Q: The target is a DNA modification methylase from Mycobacteriaceae, possibly just one domain of it: MPADGAVETVLPREVREGDVIRDPAAARWFTVNEIQVVSGEGSGVFSFYDESPDDAVTVAGDEPVTRRR

The starting design is a 94-residue minibinder: SIERAVDLLVEALKAARSEEDLQRRVRSIVEEDMGPRYVEAFARLFEERLGSRDLDEMKELMIAQLVYIVIKAGERGEEAVRESLSRFLNAIMQ

In silico complex, binder last:
Amino acid sequence: MPADGAVETVLPREVREGDVIRDPAAARWFTVNEIQVVSGEGSGVFSFYDESPDDAVTVAGDEPVTRRR
Amino acid sequence: SIERAVDLLVEALKAARSEEDLQRRVRSIVEEDMGPRYVEAFARLFEERLGSRDLDEMKELMIAQLVYIVIKAGERGEEAVRESLSRFLNAIMQ
Repeated sequence: MPADGAVETVLPREVREGDVIRDPAAARWFTVNEIQVVSGEGSGVFSFYDESPDDAVTVAGDEPVTRRR
Repeated sequence: SIERAVDLLVEALKAARSEEDLQRRVRSIVEEDMGPRYVEAFARLFEERLGSRDLDEMKELMIAQLVYIVIKAGERGEEAVRESLSRFLNAIMQ
């Protein structure tokens, strides 16, 4: 059921395992199974994984993420 | 080749004695066996959103993603690892 809840914009650091977020590259929703952070310049780089480990959404730490509740 | 890189990464999984050891083995494969084209191609996927980032940072991200794939797909066996790695590397190099 797409759009089955409120849609909100959050920063990557607010995303938790179990959240359903939008993949901007593929125009799809996926459930976050694992979160990795690679620290570097600025607010870091976040990778969000679904159940398929080779399928990730990667964003800059200051880049807004669309989350569906 | 992608097939050769997959073979090396599967062997790293089988040989690793810890997650830290796996990280070191994957890093060595990326740096010494795969060559710079993979990191450069990986960086291009993110250039629009992350800007022009240091290739060393993008290398670290690619290593982290490869390690995650190997560990999580490895829970399902070697064939799952090969399939996931192939999908990942093909997506990068297309």

What does the site look like?

A: The target's strands present Val38, Val45, Val59, Ala60 and Tyr49, along with polar Gln36, Ser47 and Thr58 and acidic Glu34. Its loops add Pro24, Pro53 and more acidic residues, including Glu41, Asp54 and Glu63. All structures and binding outcomes here are computed predictions, not measurements.

Q: The first candidate carries F46H, in binder helix 3. How does it fare?

A: It is expected to enhance affinity and becomes the baseline, the design that substitutions are made on and compared with. The start has no reliable binding pose, whereas this candidate docks with His46 grazing target Thr58. So light a contact does not explain the gain by itself.

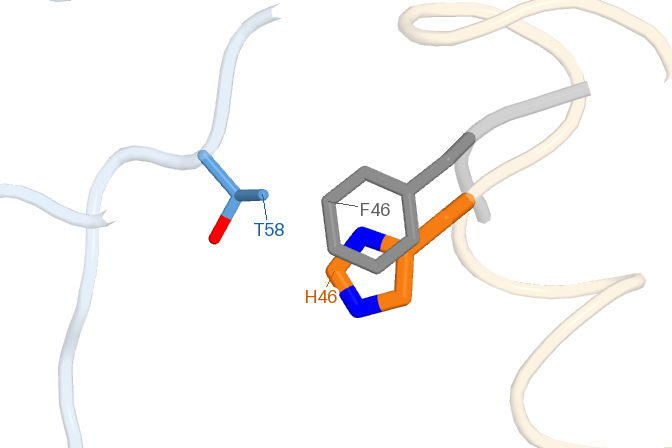
F46H near target Thr58, with the old side chain gray, the new one orange and the target's residues blue. Each close-up shows one of several predicted models, with close polar atoms joined by dashes; the discussion ignores those that don't recur across predictions.

Q: What about Y68N in helix 4 with F88Y in helix 5?

A: The pair is expected to reduce affinity. Binder Tyr68 lies against target Glu34, Tyr49 and Pro53; asparagine keeps only Tyr49 and picks up Gln36. Position 88 skims target Asp54 either way. Elsewhere, binder Lys72 gains a salt bridge to target Glu34, and binder Arg87 leaves target Asp54. This candidate cannot separate the two substitutions.

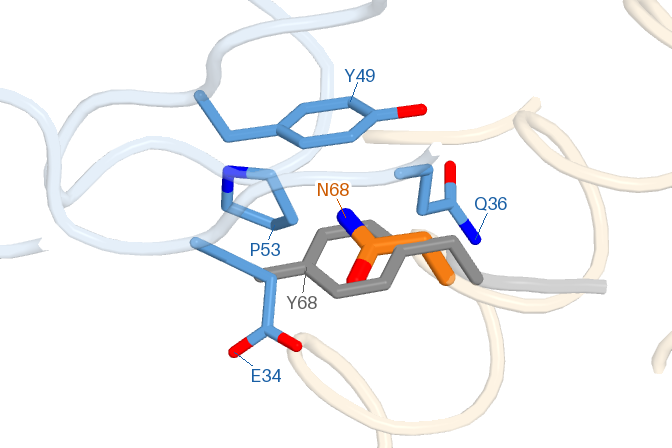
Y68N with target Glu34, Gln36, Tyr49 and Pro53.

Q: And R53F, in the loop after helix 3?

A: Reduced affinity is predicted. Binder Arg53 only brushes target Val45 and Ala60, yet with phenylalanine the pose becomes uncertain. The contacts offer no clear reason.

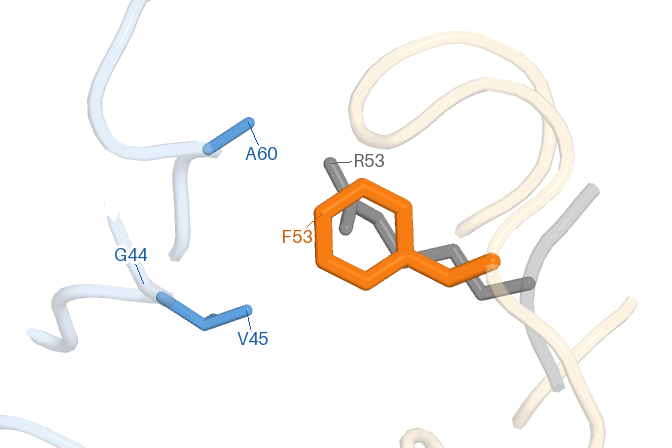
R53F with target Gly44, Val45 and Ala60.

Q: What does Y68R do?

A: Expected affinity is about unchanged, so the baseline keeps Tyr68. Arginine still rests on target Tyr49, forms a salt bridge with Glu34 and hydrogen-bonds to the target backbone at Asp50, Ser52 and Pro53. Binder Ala73 also meets target Pro53, while binder Arg87 loses target Asp54. The polar contacts may make up for lost ring packing.

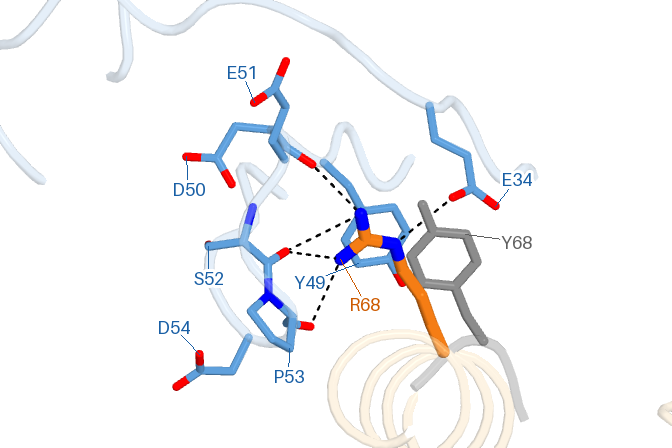
Y68R with target Glu34 and Tyr49 through Asp54.

Q: How about R49T together with Q65N?

A: They are expected to reduce affinity greatly. In the baseline, Arg49 in binder helix 3 forms a salt bridge with target Asp23 and leans on Pro24, while Gln65 in helix 4 hydrogen-bonds to target Ser47 and Thr58. The candidate has no dependable pose. Both replacements are shorter and may fail to reach, but either could be responsible.

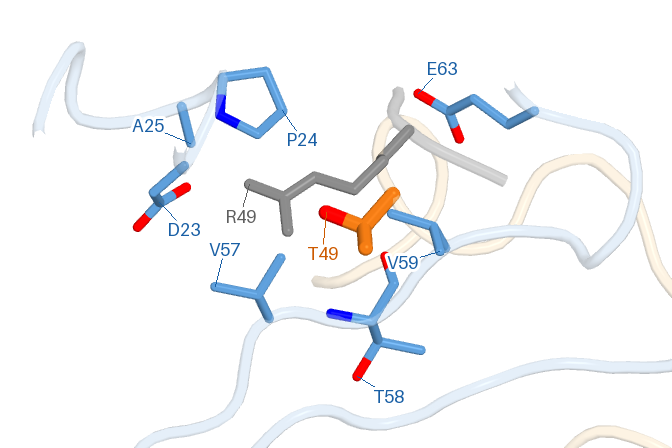
R49T laid onto the baseline pose, near target Asp23, Pro24 and Glu63.

Q: What happens with L61P and Q65R, both in helix 4?

A: Predicted affinity falls sharply, and the binder cannot be placed with confidence. Its Leu61 had nestled against target Val38, Val45 and Thr58. Proline may disrupt both that packing and the helix, and arginine may not reproduce the hydrogen bonds of binder Gln65.

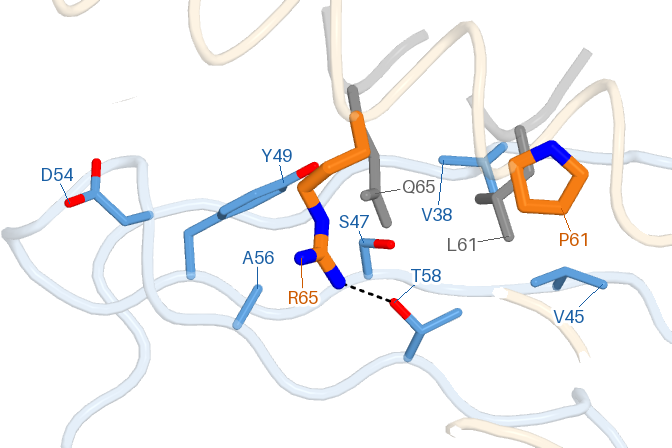
L61P and Q65R with target Val38, Val45, Ser47 and Thr58.

Q: And Q65W alone?

A: A large reduction in affinity is expected, with no reliable pose. Glutamine's amide can both donate and accept hydrogen bonds, which suits the hydroxyls of target Ser47 and Thr58. A bulky indole probably cannot fit the same arrangement.

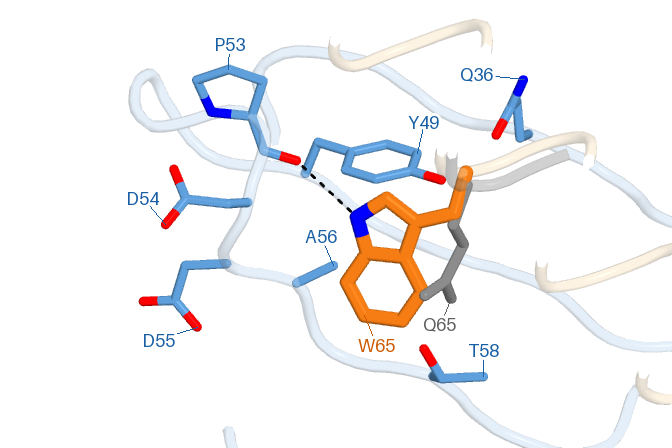
Q65W with target Gln36, Tyr49, Asp54 and Thr58.

Q: What about L50A, in helix 3?

A: It is expected to reduce affinity substantially. Binder Leu50 sits against target Val45, Thr58, Val59 and Ala60, and with alanine the docking is unresolved. A methyl group is likely too small to cover this mostly nonpolar patch.

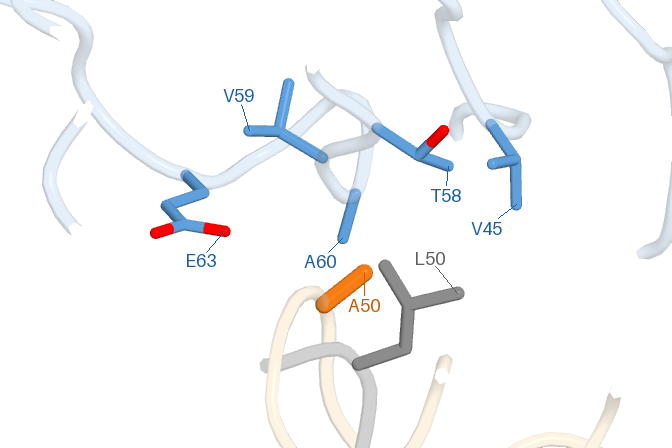
L50A laid onto the baseline pose, near target Val45, Thr58, Val59 and Ala60.

Q: Suppose Q65W is combined with K72Y?

A: Modelled affinity is far below the baseline's, and no convincing pose emerges. Lys72, in binder helix 4, had rested on target Pro53. Since Q65W alone has a similar outcome, this says little about K72Y.

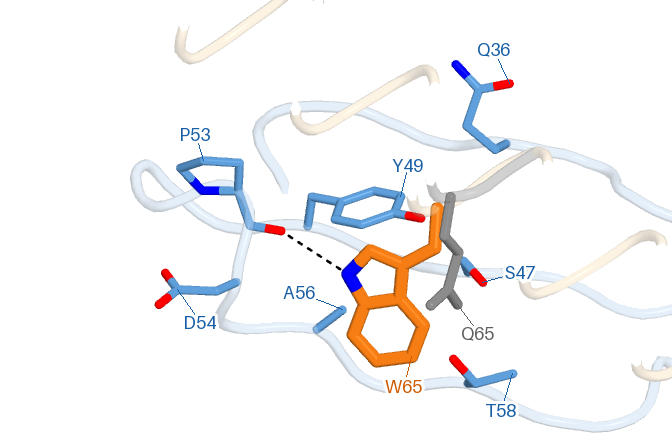
Q65W with target Ser47, Tyr49, Pro53 and Thr58.

Q: How do L61N and I69K fare?

A: Together they are expected to reduce affinity, leaving the pose in doubt. Asparagine puts a polar group where binder Leu61 met the target's valines, and lysine replaces Ile69, the helix 4 residue lying against target Asp54. Lost packing at either position could account for it.

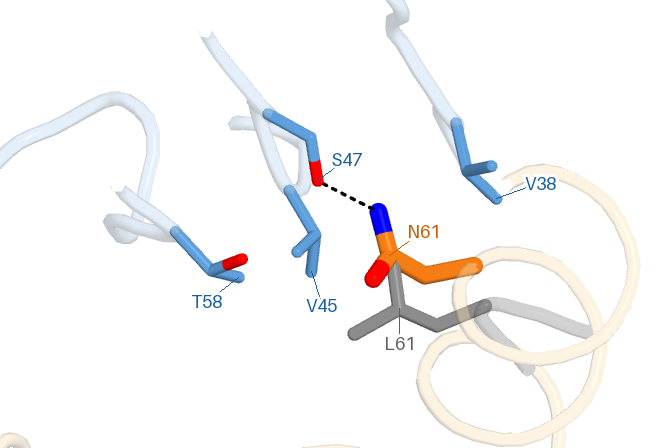
L61N with target Val38, Val45, Ser47 and Thr58.

Q: And E48D with R53Y?

A: The prediction is reduced affinity and no settled pose. Glu48, in binder helix 3, has no consistent target contact, and Arg53 only grazes target Val45 and Ala60, so the contacts explain little.

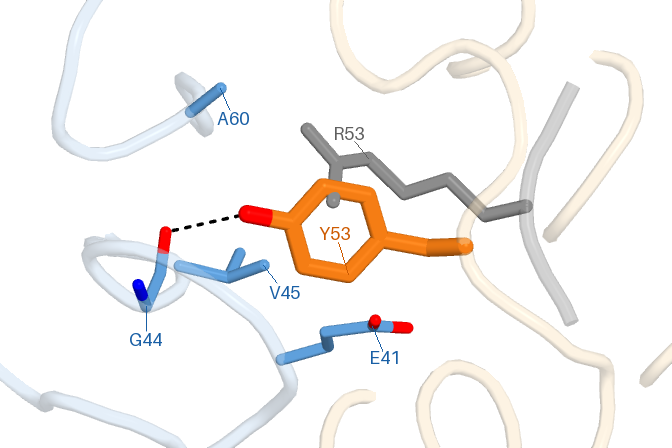
R53Y with target Glu41, Gly44, Val45 and Ala60.

Q: What of E60R plus Y68I, in helix 4?

A: This candidate is expected to reduce affinity markedly, and its placement is unreliable. Binder Glu60 hardly reaches target Val38, whereas Tyr68 spreads across target Glu34, Tyr49 and Pro53. That makes Y68I the likelier cause, though it is not isolated.

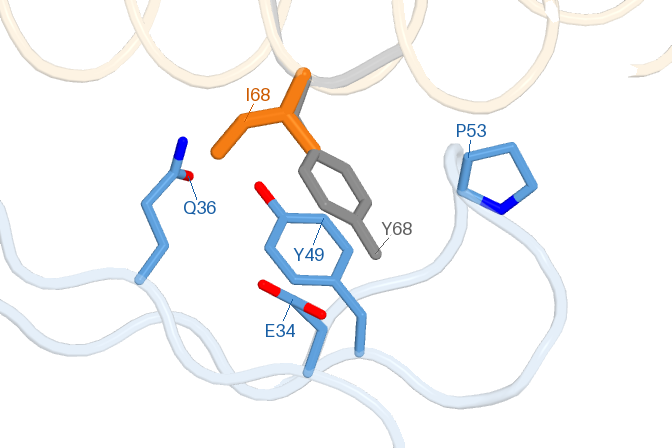
Y68I laid onto the baseline pose, near target Glu34, Gln36, Tyr49 and Pro53.

Q: What does E57I do, earlier in that helix?

A: It is predicted to reduce affinity. Binder Glu57 lightly touches target Gly40, Glu41 and Val45, and isoleucine yields no trustworthy pose. Simply trading this acid for a nonpolar side chain appears insufficient.

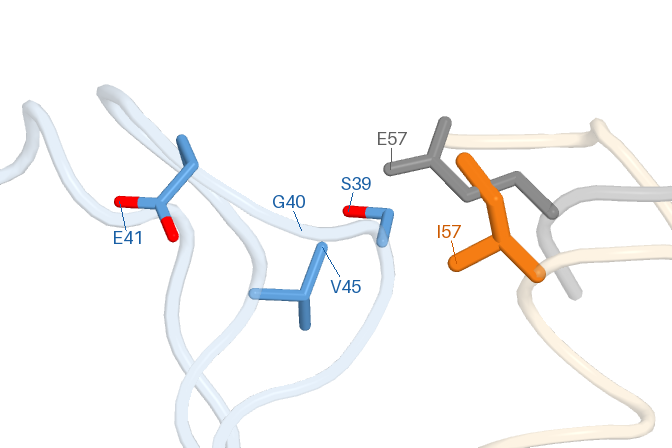
E57I with target Ser39, Gly40, Glu41 and Val45.

Q: And F88Y on its own?

A: Enhanced affinity is expected, so it joins F46H in the baseline. Either ring only skims target Asp54, leaving no obvious local explanation, although binder His46 now sits more closely on target Thr58. The result suggests that Y68N caused the loss in the earlier pair.

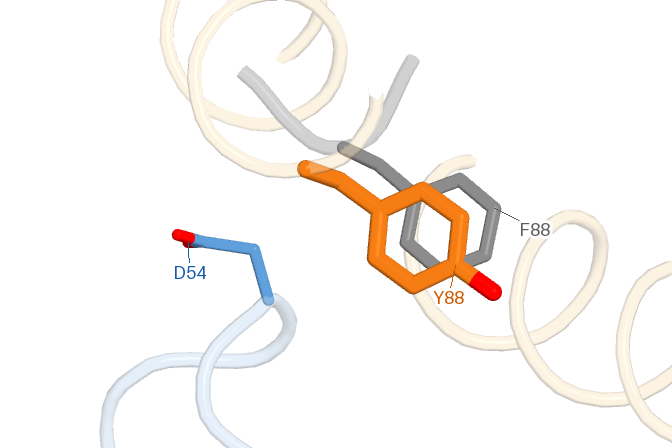
F88Y with target Asp54.

Q: How does Y68A compare with that baseline?

A: It is expected to reduce affinity greatly, with no reliable pose. Alanine presumably cannot span target Glu34, Tyr49 and Pro53. Tyrosine and arginine both reach those residues, so the position seems to need a long side chain.

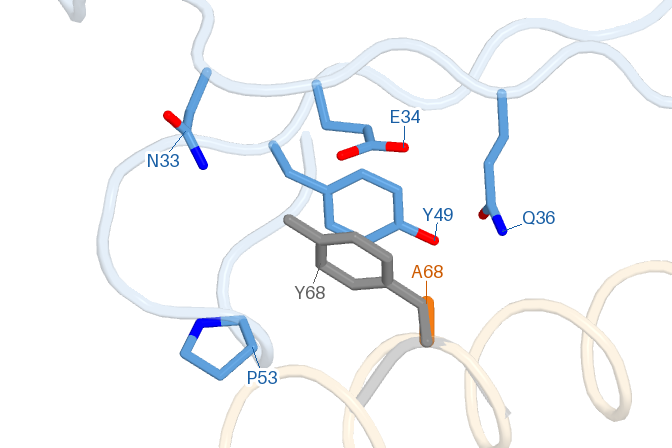
Y68A laid onto the baseline pose, near target Glu34, Tyr49 and Pro53.

Q: What about L50Y?

A: Predicted affinity drops steeply. The tyrosine lies against target Thr58 and hydrogen-bonds to its backbone, but gives up leucine's contacts with target Val45, Val59 and Ala60. Taken with L50A, this suggests that the patch needs a nonpolar side chain of matching size.

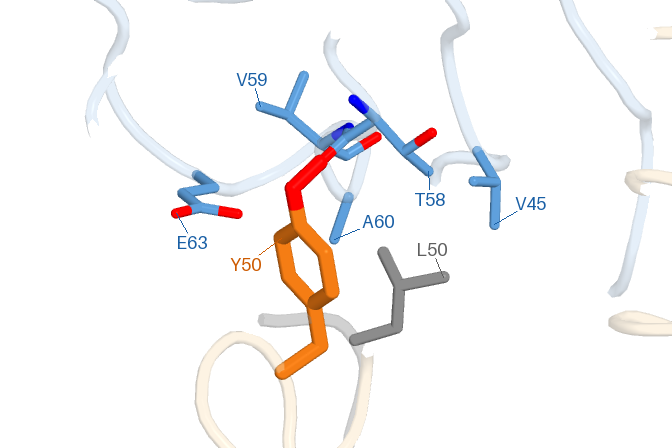
L50Y with target Val45, Thr58, Val59 and Ala60.

Q: What happens when R53F comes with E57F?

A: The pair is expected to enhance affinity, and both enter the baseline. Binder Arg53 made only glancing contacts, and Glu57 sat near the like charge of target Glu41. Now Phe53 presses on target Glu41 and Val45, and Phe57 covers target Val38, Gly40 and Val45. R53F alone and E57I were both unfavorable on the previous baseline, so the gain may come from a ring at 57 or from the two rings together.

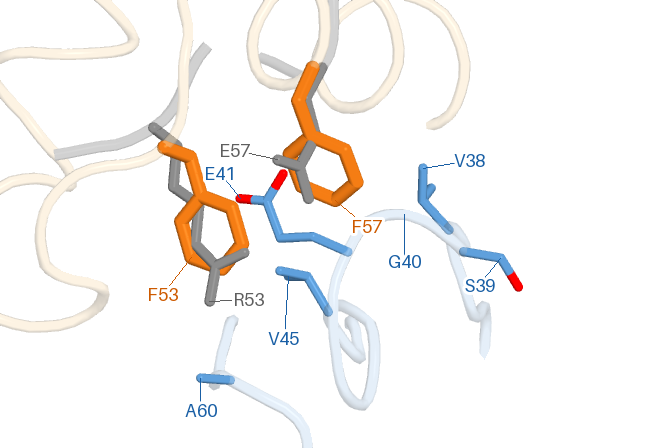
R53F and E57F with target Val38, Gly40, Glu41 and Val45.

Q: And D54S, in the binder's loop?

A: A large enhancement in affinity is expected, and the substitution is kept. Binder Asp54 lay close to target Glu41, acid against acid. Serine hydrogen-bonds to that glutamate through both side chain and backbone, probably turning repulsion into attraction. Binder Phe53 and Phe57 also settle against target Gly44.

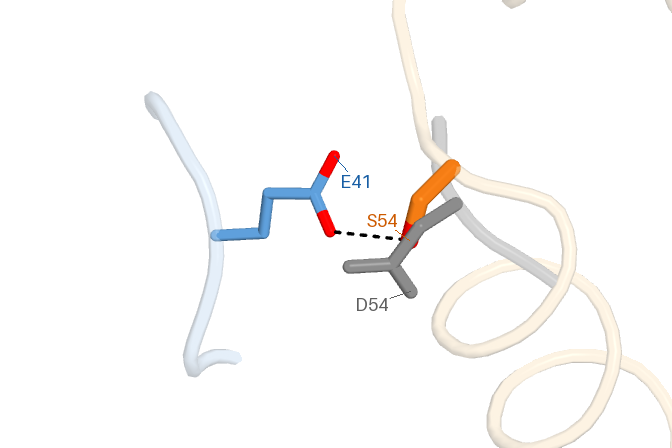
D54S with target Glu41.

Q: Which design ranks highest overall?

A: The one carrying F46H, R53F, D54S, E57F and F88Y, whose predicted affinity is far above the start's and whose interface is modelled with confidence: SIERAVDLLVEALKAARSEEDLQRRVRSIVEEDMGPRYVEAFARLHEERLGSFSLDFMKELMIAQLVYIVIKAGERGEEAVRESLSRYLNAIMQ

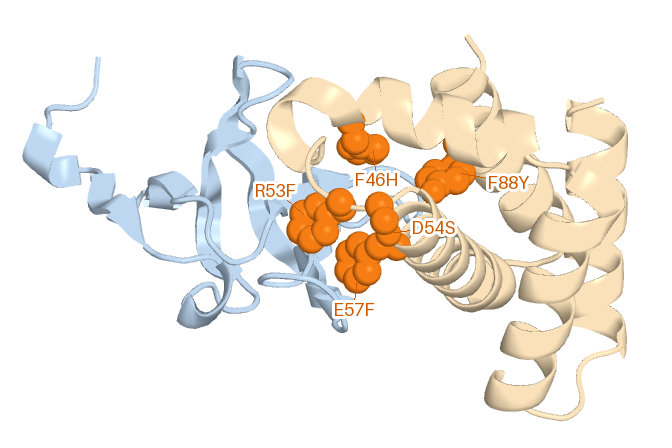
The final complex, with the target pale blue, the binder pale orange and side chains that differ from the start as orange spheres.

Q: What does this target want from a binder?

A: The predictions favor well-fitted nonpolar cover for target Val38, Val45, Val59 and Ala60, supplied by leucines at binder positions 50 and 61 and paired phenylalanines at 53 and 57. They also favor glutamine at 65 for target Ser47 and Thr58, and tyrosine or arginine at 68 to reach target Glu34, Tyr49 and Pro53. Histidine at 46 and tyrosine at 88 are preferred to phenylalanine, for less clear reasons.

For the target's acids, the favored partners are hydrogen-bond donors and positive charges. Binder Ser54 with target Glu41 is the best supported. In the final model, binder Arg49, Lys72 and Arg87 also form salt bridges with target Glu63, Glu34 and Asp54 respectively, though no candidate isolates their worth.

The predictions argue against an acid facing target Glu41, a much smaller or larger residue at binder position 50, a bulky ring at 65, a short side chain at 68, and an aromatic at 53 without its partner at 57.